Nanobody substitutions against a bacterial cupin

The target was a bacterial Cupin 2 conserved barrel domain-containing protein.

Target sequence: MVRLSPARGNREWLTLLLTGLCILALIWPGRAAADPVTTINGTTPPGVLQPLDDVTTMLDTITADGDRLLVVQGTRKAGTRAVIHVHAYGGYTCVLTGAITDYVEGQPPTVFPAGSCYYMPPDVPMTAVNLGTEDVRLIDNFTIPPGAAPMTVLEPGWGSPMPMP

Starting nanobody, numbered sequentially along the chain: EVQLLESGGGEVQPGGSLRLSCAASGFSVSTSSLSWYRQAPGKQREWVSEITGRGSGYYAESVKGRFTISRDNAKNTLYLQMSSLRAEDTAVYYCAKQDDRSYFGDIGHWGQGTLVTVKP

A model of the two together, with the target as the first chain:
């Protein structure tokens, strides 16, 4: 475990504090090498990282245009969020219970209550957060090339095991 | 059968550059989500970079601005261009393919790794 490695930025150390240098170094240890992608619009989204529960494929078929049409339902537990990810080909999510706060790079966080859907723009970092006290049931919808995955994870630490070669 | 074969590792001086290659077979890189990870001696494997199915590249903060992920669809090969290398970049580098059947973005396949050593 190494928390001492200086990150890349040295602008903040410079400024001020010939007297408080040790304290500022302790305040600033999070700039270690190999930090994951953990922000949307420069802000760490709230919520505990947890995958959707109860994931069930509702539809997985090939359209007349040769695209994969994939519809998946799941549950976002109260207080949890997805890892930061992209949907390379986009999609949309419909909220059936509770509310989702959607964090999308380049947009303000936006709340989507039950009965609404939100667009997941292609190749834009995003995450969905349940800031409420009830579980959110939702339906994710994708039209993607056959053989493409519905999401690409940018924030490691999802909790899934990664087999060693 | 999916296979990933890394090459291009070696020794380099601080500030130097290397390009890593990952030759893929058994799938098309052109629509795949592919990544680079690294593991320094005695440390956990860590994420370095990702390229999405549409070709957008993403990077860990520690390498942003110094490393570039790319692919050549005709050669079915993933690349990591590394520049301004530092001693802390010393590691075995692995390419990885996301499992396209996993809803959660699990890695389905790993390469064997290629060693990059940045001299102190």
């Amino acid at each position: 475990m190494v928390r001492l490695s200086p990150a890349r930025g040295n602008r903040e150390w410079l400024t001020l504090l010939l007297t408080g240098l040790c304290i500022l170094a302790l305040i600033w240890p999070g700039r270690a090498a190999a930090d994951p992608v953990t922000t949307i619009n420069g802000t760490t989204p709230p919520g505990v990282l947890q995958p959707l529960d109860d994931v069930t494929t509702m539809l997985d078929t090939i359209t007349a245009d040769g695209d994969r049409l994939l519809v998946v339902q799941g549950t976002r537990k109260a207080g949890t969020r997805a890892v930061i990810h992209v949907h390379a080909y986009g999609g949309y999510t419909c909220v059936l219970t509770g509310a989702i706060t959607d964090y999308v790079e380049g947009q303000p966080p936006t709340v989507f209550p039950a009965g609404s859907c939100y667009y997941m723009p292609p190749d834009v970092p995003m995450t969905a957060v349940n800031l409420g006290t009830e579980d959110v049931r939702l339906i994710d919808n994708f039209t993607i090339p056959p053989g493409a995955a519905p999401m690409t994870v940018l924030e490691p630490g999802w909790g899934s095991p990664m087999p060693m070669p | 059968e999916v296979q990933l074969l890394e090459s291009g590792g070696g020794e380099v001086q601080p500030g130097g550059s290397l390009r890593l290659s990952c030759a893929a077979s058994g799938f098309s890189v052109s629509t795949s989500s592919l990544s680079w990870y690294r593991q320094a001696p005695g440390k956990q494997r860590e994420w370095v970079s990702e390229i999405t199915g549409r070709g957008s590249g993403y990077y860990a903060e520690s390498v942003k601005g110094r490393f570039t992920i790319s692919r050549d669809n005709a050669k079915n090969t993933l690349y990591l261009q590394m520049s301004s290398l530092r001693a802390e970049d010393t590691a075995v580098y692995y390419c990885a393919k996301q499992d396209d059947r996993s809803y959660f973005g699990d890695i389905g396949h790993w390469g064997q790794g290629t060693l990059v050593t940045v001299k102190p």

All structures and changes in binding described here were predicted, not measured.

1. G53W: predicted binding deteriorated sharply versus the baseline, the starting design. In the binder's CDR2, G53 had made a backbone hydrogen bond to target Y89. The tryptophan variant could not be placed reliably on the target, so its contacts were unknown. A bulky indole probably did not fit where the loop came so close to the target, and the substitution was dropped.

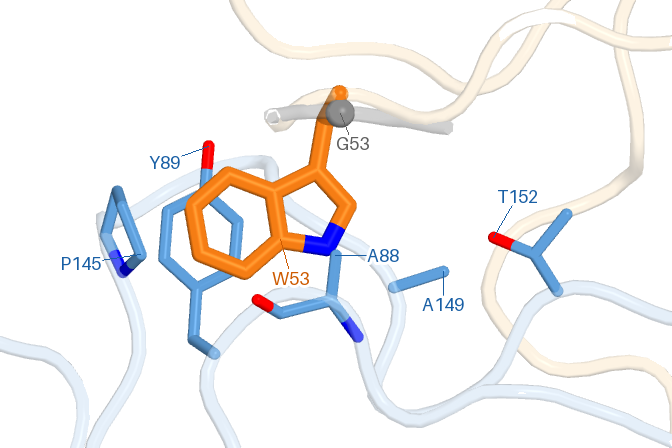
G53W laid onto the earlier pose near target A88 and Y89, with the old side chain gray, the new one orange and target residues blue. In every panel, a dashed line is a polar contact in that particular model; only those that persist from model to model count as bonds in the text.

2. With S56I and Y103D, the binder was predicted to grip the target worse. S56 in CDR2 had hydrogen-bonded to target D123, while Y103 in CDR3 had nestled among target V55, V72, F142 and P150 and hydrogen-bonded to D140. No dependable pose emerged. Isoleucine lacks serine's hydroxyl, and aspartate would bring negative charge to a largely hydrophobic patch beside D140, so either could have been responsible. Neither was kept.

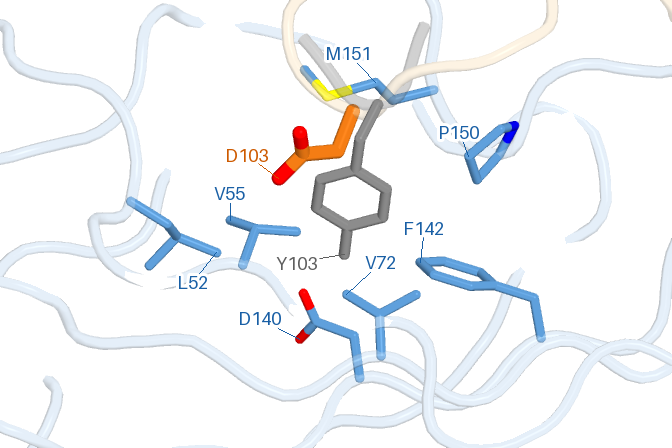
Y103D laid onto the earlier pose among target V55, V72, D140 and F142.

3. Predicted affinity following F104Y was roughly maintained relative to the baseline. Either ring at this CDR3 position lay against target P51, V55 and W158. As the pose shifted, a backbone hydrogen bond to W158 gave way to a bond to the backbone of target L52. Contacts also appeared elsewhere, including binder R54 with target D123, but brought no clear benefit, and F104 stayed.

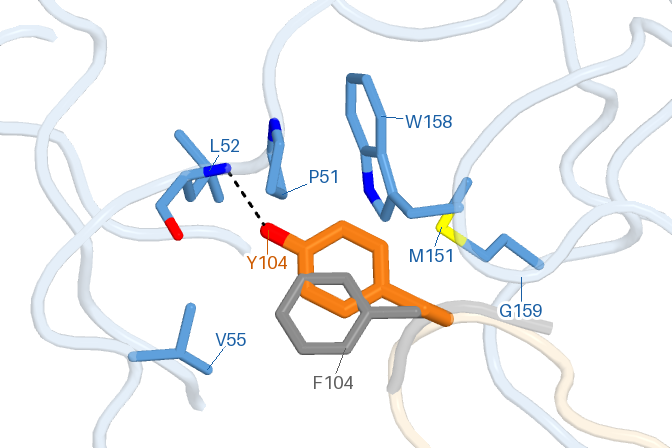
F104Y beside target P51, L52, V55 and W158.

4. When T31I was applied, computed binding went up. T31 in CDR1 had only grazed target Y89 and A148, whereas isoleucine rested against target G147. The pose shifted, bringing binder Y58 to target P36 and binder Y103 to target L52, although binder E61 also approached the like-charged target D35. The larger, nonpolar side chain may have fitted better against the loop around G147. This design became the baseline.

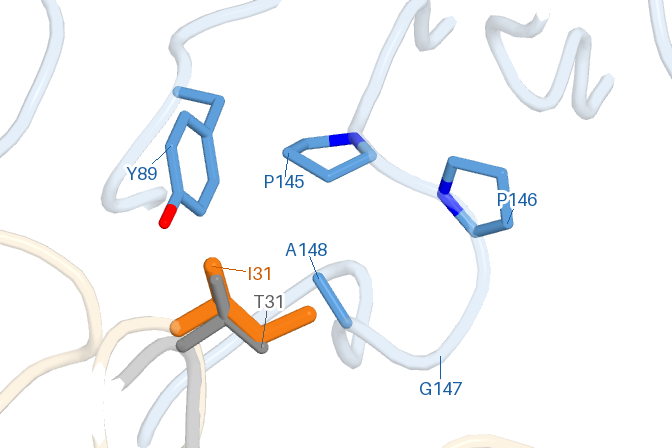
T31I beside target Y89 and the loop from P145 to A148.

5. With Q98S, the binder's modelled hold on the target loosened. Q98 in CDR3 had hydrogen-bonded to the backbone of target M151, but serine made no lasting contact, and binder D100 also lost touch with target A149. Serine was probably too short to span the gap, and the baseline stood.

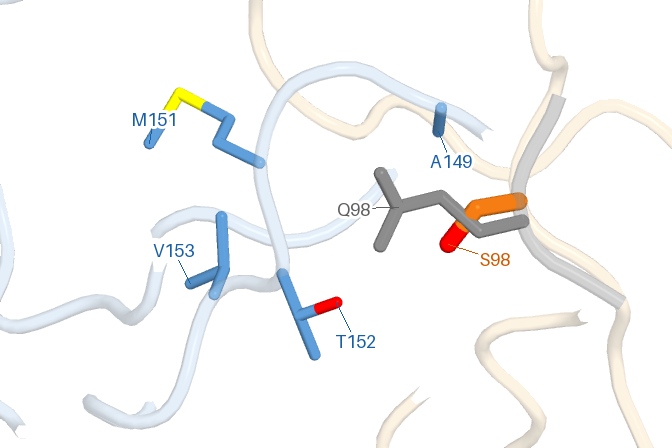
Q98S near target A149, M151 and T152.

6. G53A and D100E: predicted binding improved over the baseline. In CDR2, A53 leaned on target Y89 in place of glycine's backbone hydrogen bond, and neighbouring R54 gained a hydrogen bond to the backbone of target A88. In CDR3, E100 kept the backbone bond to target R68 and the contacts with G147 and A149, and added A148. Binder W47 and F104 lost contact with target V37 and L52, respectively. Each substitution added one carbon, perhaps filling a small gap, but their effects could not be separated. Both were carried forward.

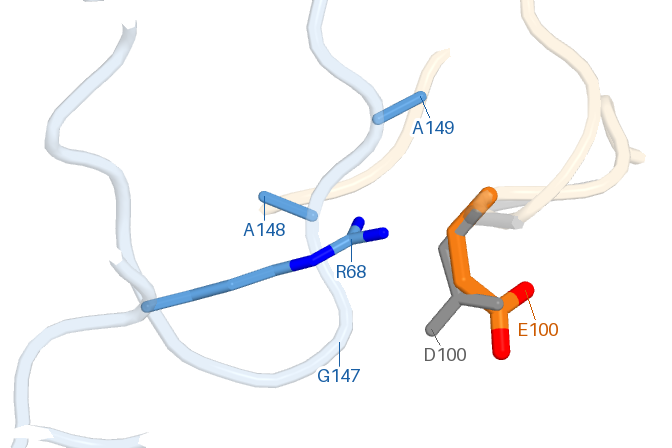
D100E beside target R68, G147, A148 and A149.

7. With V29I, the binder was expected to grip the target about the same. Neither side chain at this CDR1 position made a persistent contact with the target, which probably explained the indifference. Binder W47 regained target V37, while binder I31 lost target A148 and binder E100 lost its bond to target R68. V29 was retained.

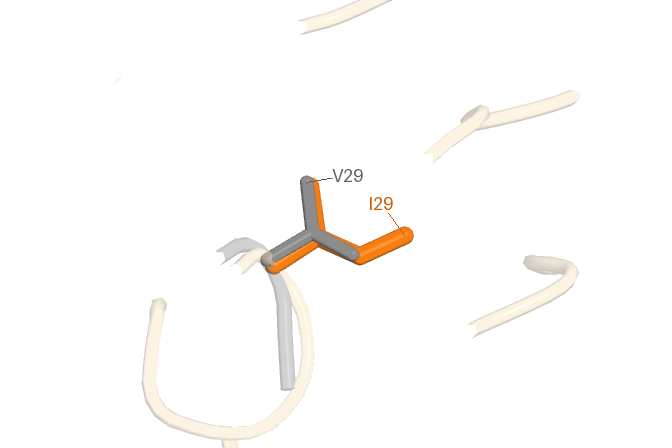
V29I, with no target residue near enough to be drawn.

8. Computed affinity following I31V and Y58F decreased relative to the baseline. I31 in CDR1 had touched target P145, G147 and A148, and the shorter valine kept none of these steadily. In CDR2, F58 still met target P125 and L154 but exchanged V37 for V86. Among other rearrangements, binder T52 lost target V86 and binder R54 lost target D123. Either the shortened reach or the missing hydroxyl could have mattered, and both substitutions were discarded.

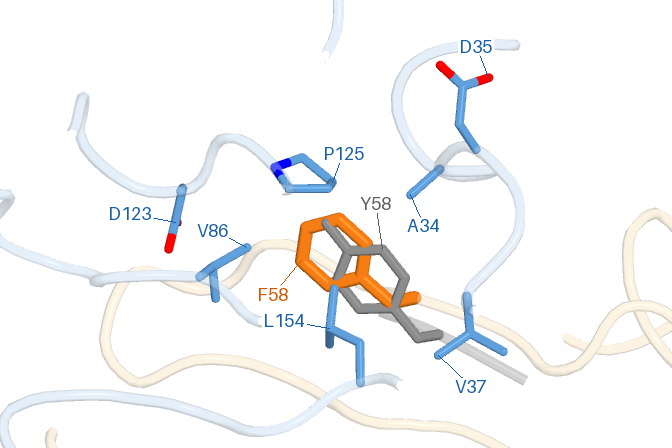
Y58F among target V37, V86, P125 and L154.

9. When T52H and Y58A were applied, predicted binding went down steeply. In CDR2, T52 had touched target V86 and hydrogen-bonded to D123, while Y58 had covered target V37, P125 and L154. The variant's placement was too uncertain to read contacts from. Histidine may have crowded a site suited to threonine, and alanine removed a broad packing surface. The baseline was unchanged.

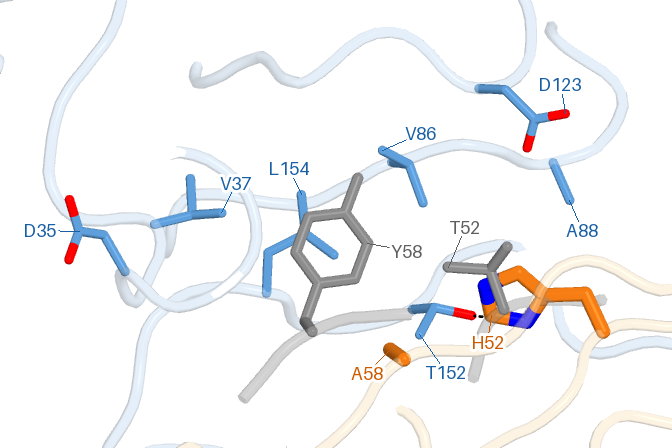
T52H and Y58A near target V37, V86, D123 and L154.

10. With D106G, the binder's predicted hold was essentially unchanged. D106 in CDR3 had merely brushed target P161, and glycine did the same with target S160. New contacts of binder Q98 with target A149 and binder F104 with target L52 made no evident difference. The aspartate seemed to contribute little, but the substitution offered no clear gain and was not adopted.

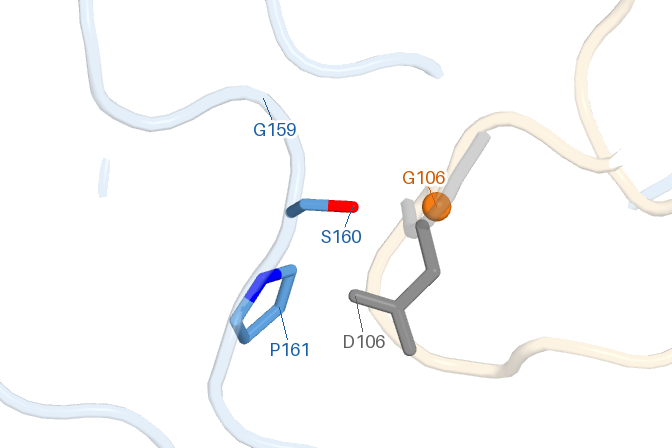
D106G near target G159, S160 and P161.

11. I31W and Y103L: modelled binding deteriorated greatly versus the baseline. In a shifted pose, W31 in CDR1 touched only target P145, giving up G147 and A148. L103 in CDR3 kept target V55, V72 and P150 but lost F142 and D140, including the hydrogen bond. Leucine offers hydrophobic surface without tyrosine's reach or hydroxyl, a plausible cost, although the tryptophan may also have contributed. Neither was kept.

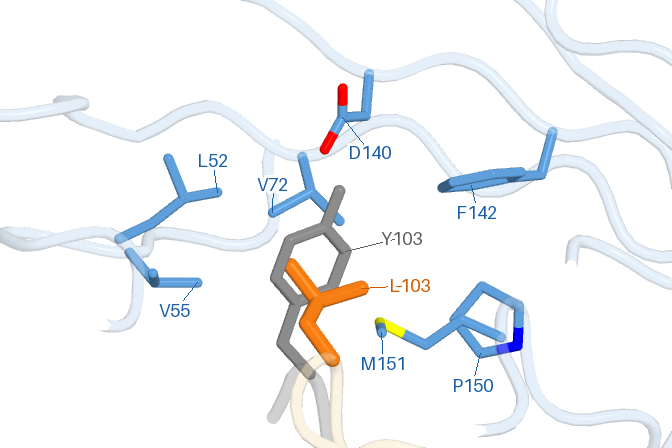
Y103L among target V55, V72, D140, F142 and P150.

12. With A53V and D106L, the binder gripped the target worse in the prediction. V53 in CDR2 touched target A88 as well as Y89, and L106 in CDR3 settled against target G159 where aspartate had hardly reached P161. However, binder E50, T52 and R54 lost their packing with target T152, V86 and A88, respectively. These losses clustered in CDR2, suggesting that branched valine displaced its neighbours, though an effect of L106 could not be excluded. Both were dropped.

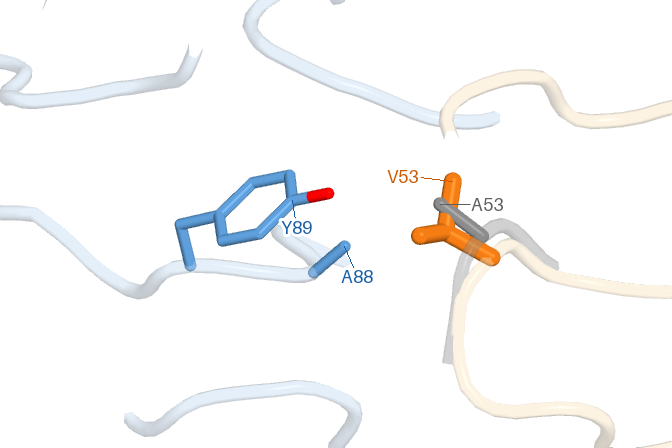
A53V beside target A88 and Y89.

13. Predicted affinity following S33L and E100N fell far below that of the baseline. S33 in CDR1 had sat against target T152 and hydrogen-bonded to it, while E100 in CDR3 had engaged target R68 and the stretch from G147 to A149. The variant yielded no trustworthy pose. Leucine put bulk in place of a small hydroxyl group and asparagine removed a charge, and either might have disrupted the fit. The baseline stood.

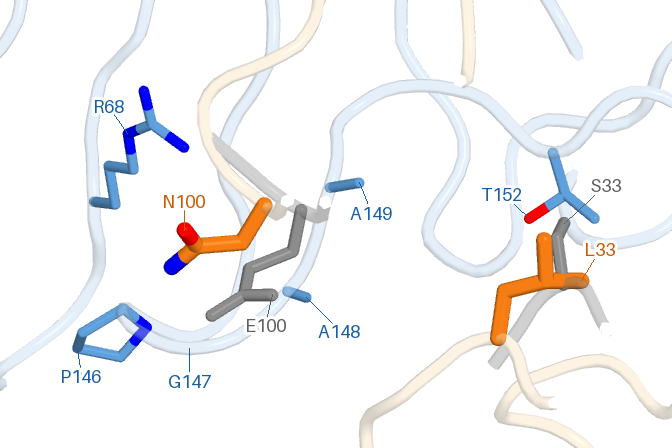
E100N and S33L near target R68, G147, A149 and T152.

14. When Q98E was applied, binding was predicted to go up. This CDR3 residue traded its hydrogen bond to the backbone of target M151 for one to target T152, and also lay against A149. Binder S33 lost its own hydrogen bond to T152. Glutamate has glutamine's reach, and its carboxylate may have been a stronger acceptor for the threonine hydroxyl. Q98E joined the baseline.

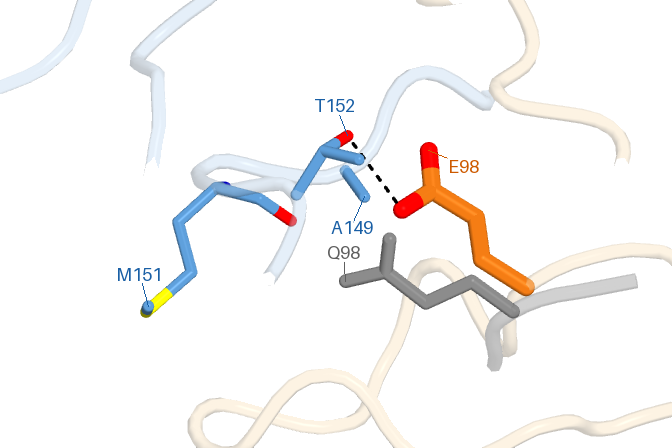
Q98E beside target A149, M151 and T152.

15. With Y58F alone, the binder's computed hold loosened. As in step 8, this CDR2 ring exchanged target V37 for V86, binder T52 lost V86, and binder R54 lost target D123. Binder E100 also lost its bond to target R68, and gains such as the restored bond from binder S33 to target T152 did not compensate. No hydrogen bond to the target had been seen for Y58, so its hydroxyl may instead have helped position the ring. Tyrosine stayed.

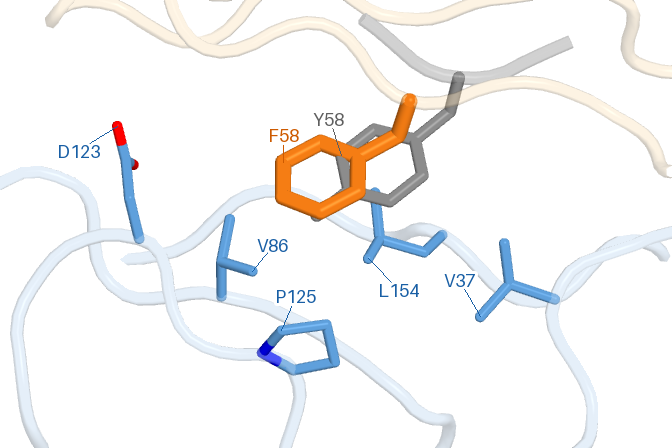
Y58F near target V37, V86, D123, P125 and L154.

16. I31E and R54Y: predicted binding deteriorated severely versus the baseline. E31 in CDR1 touched target P145 instead of G147, placing a charge beside a nonpolar loop. Y54 in CDR2 still met target A88 and D123 but lost Y89 and the hydrogen bond to the A88 backbone, while binder T52 lost target V86. Removing a positive charge near D123 may have added to the cost. The pair was discarded with the separate effects unresolved.

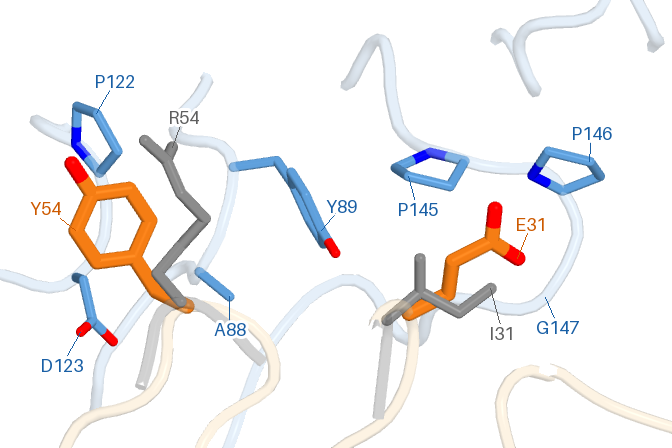
R54Y and I31E near target A88, Y89, D123, P145 and G147.

17. With E100I, the binder was predicted to grip the target worse. Isoleucine at this CDR3 position kept the backbone hydrogen bond to target R68 and the contacts with G147 and A149, and even added A148, so the contacts did not explain the result. An acidic side chain may simply have suited the surroundings of positively charged R68 better. E100 was retained.

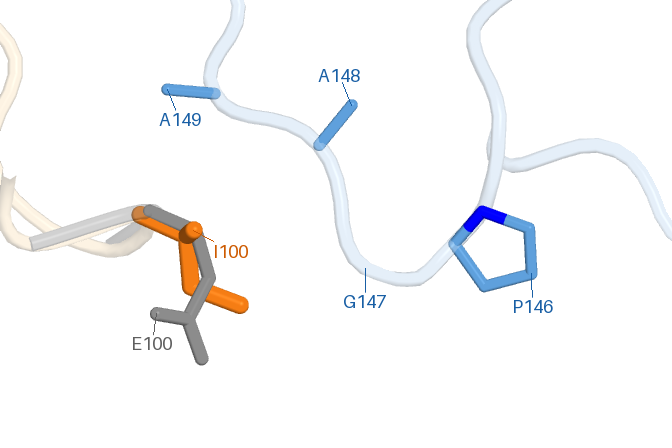
E100I beside target P146, G147, A148 and A149.

The best design overall was the baseline set in step 14. It carried T31I, G53A, Q98E and D100E, had a confidently modelled interface, and was predicted to bind far better than the start.

Final sequence: EVQLLESGGGEVQPGGSLRLSCAASGFSVSISSLSWYRQAPGKQREWVSEITARGSGYYAESVKGRFTISRDNAKNTLYLQMSSLRAEDTAVYYCAKEDERSYFGDIGHWGQGTLVTVKP

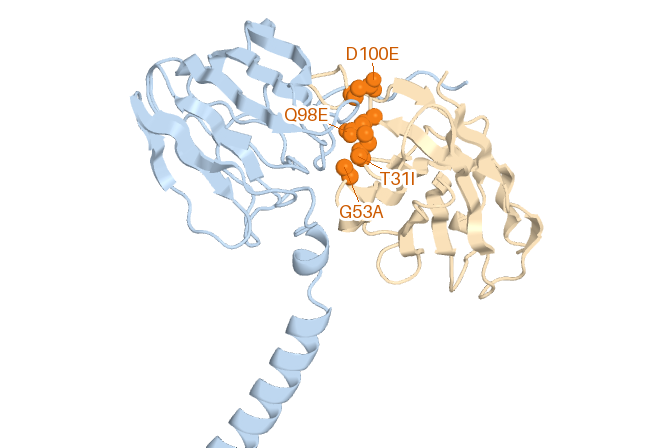
The final complex, with the target pale blue, the binder pale orange and the side chains that differ from the start as orange spheres.

Taken together, the predictions favored a binder that kept its aromatic contacts. Binder Y103 filled the hydrophobic patch at target V55, V72, F142 and P150 while bonding to D140, and both pairs that replaced it fared worse. Position 104 accepted either phenylalanine or tyrosine against target P51, V55 and W158, whereas position 58 preferred tyrosine near target P125 and L154. Around target D123, the favored designs kept the hydroxyls of binder T52 and S56 and the positive charge of R54.

Along the target loop from P145 to T152, the predictions favored nonpolar isoleucine at binder position 31, a small serine at 33, and glutamates at 98 and 100. Position 53 did best when small, with alanine succeeding in combination with E100. Positions 29 and 106 offered little. Single substitutions argued against great bulk at 53, loss of the hydroxyl at 58, a short side chain at 98 and a hydrophobic one at 100. Paired substitutions suggested, less certainly, also avoiding larger residues at 33 and 52, valine at 53, and charge or a large ring at 31.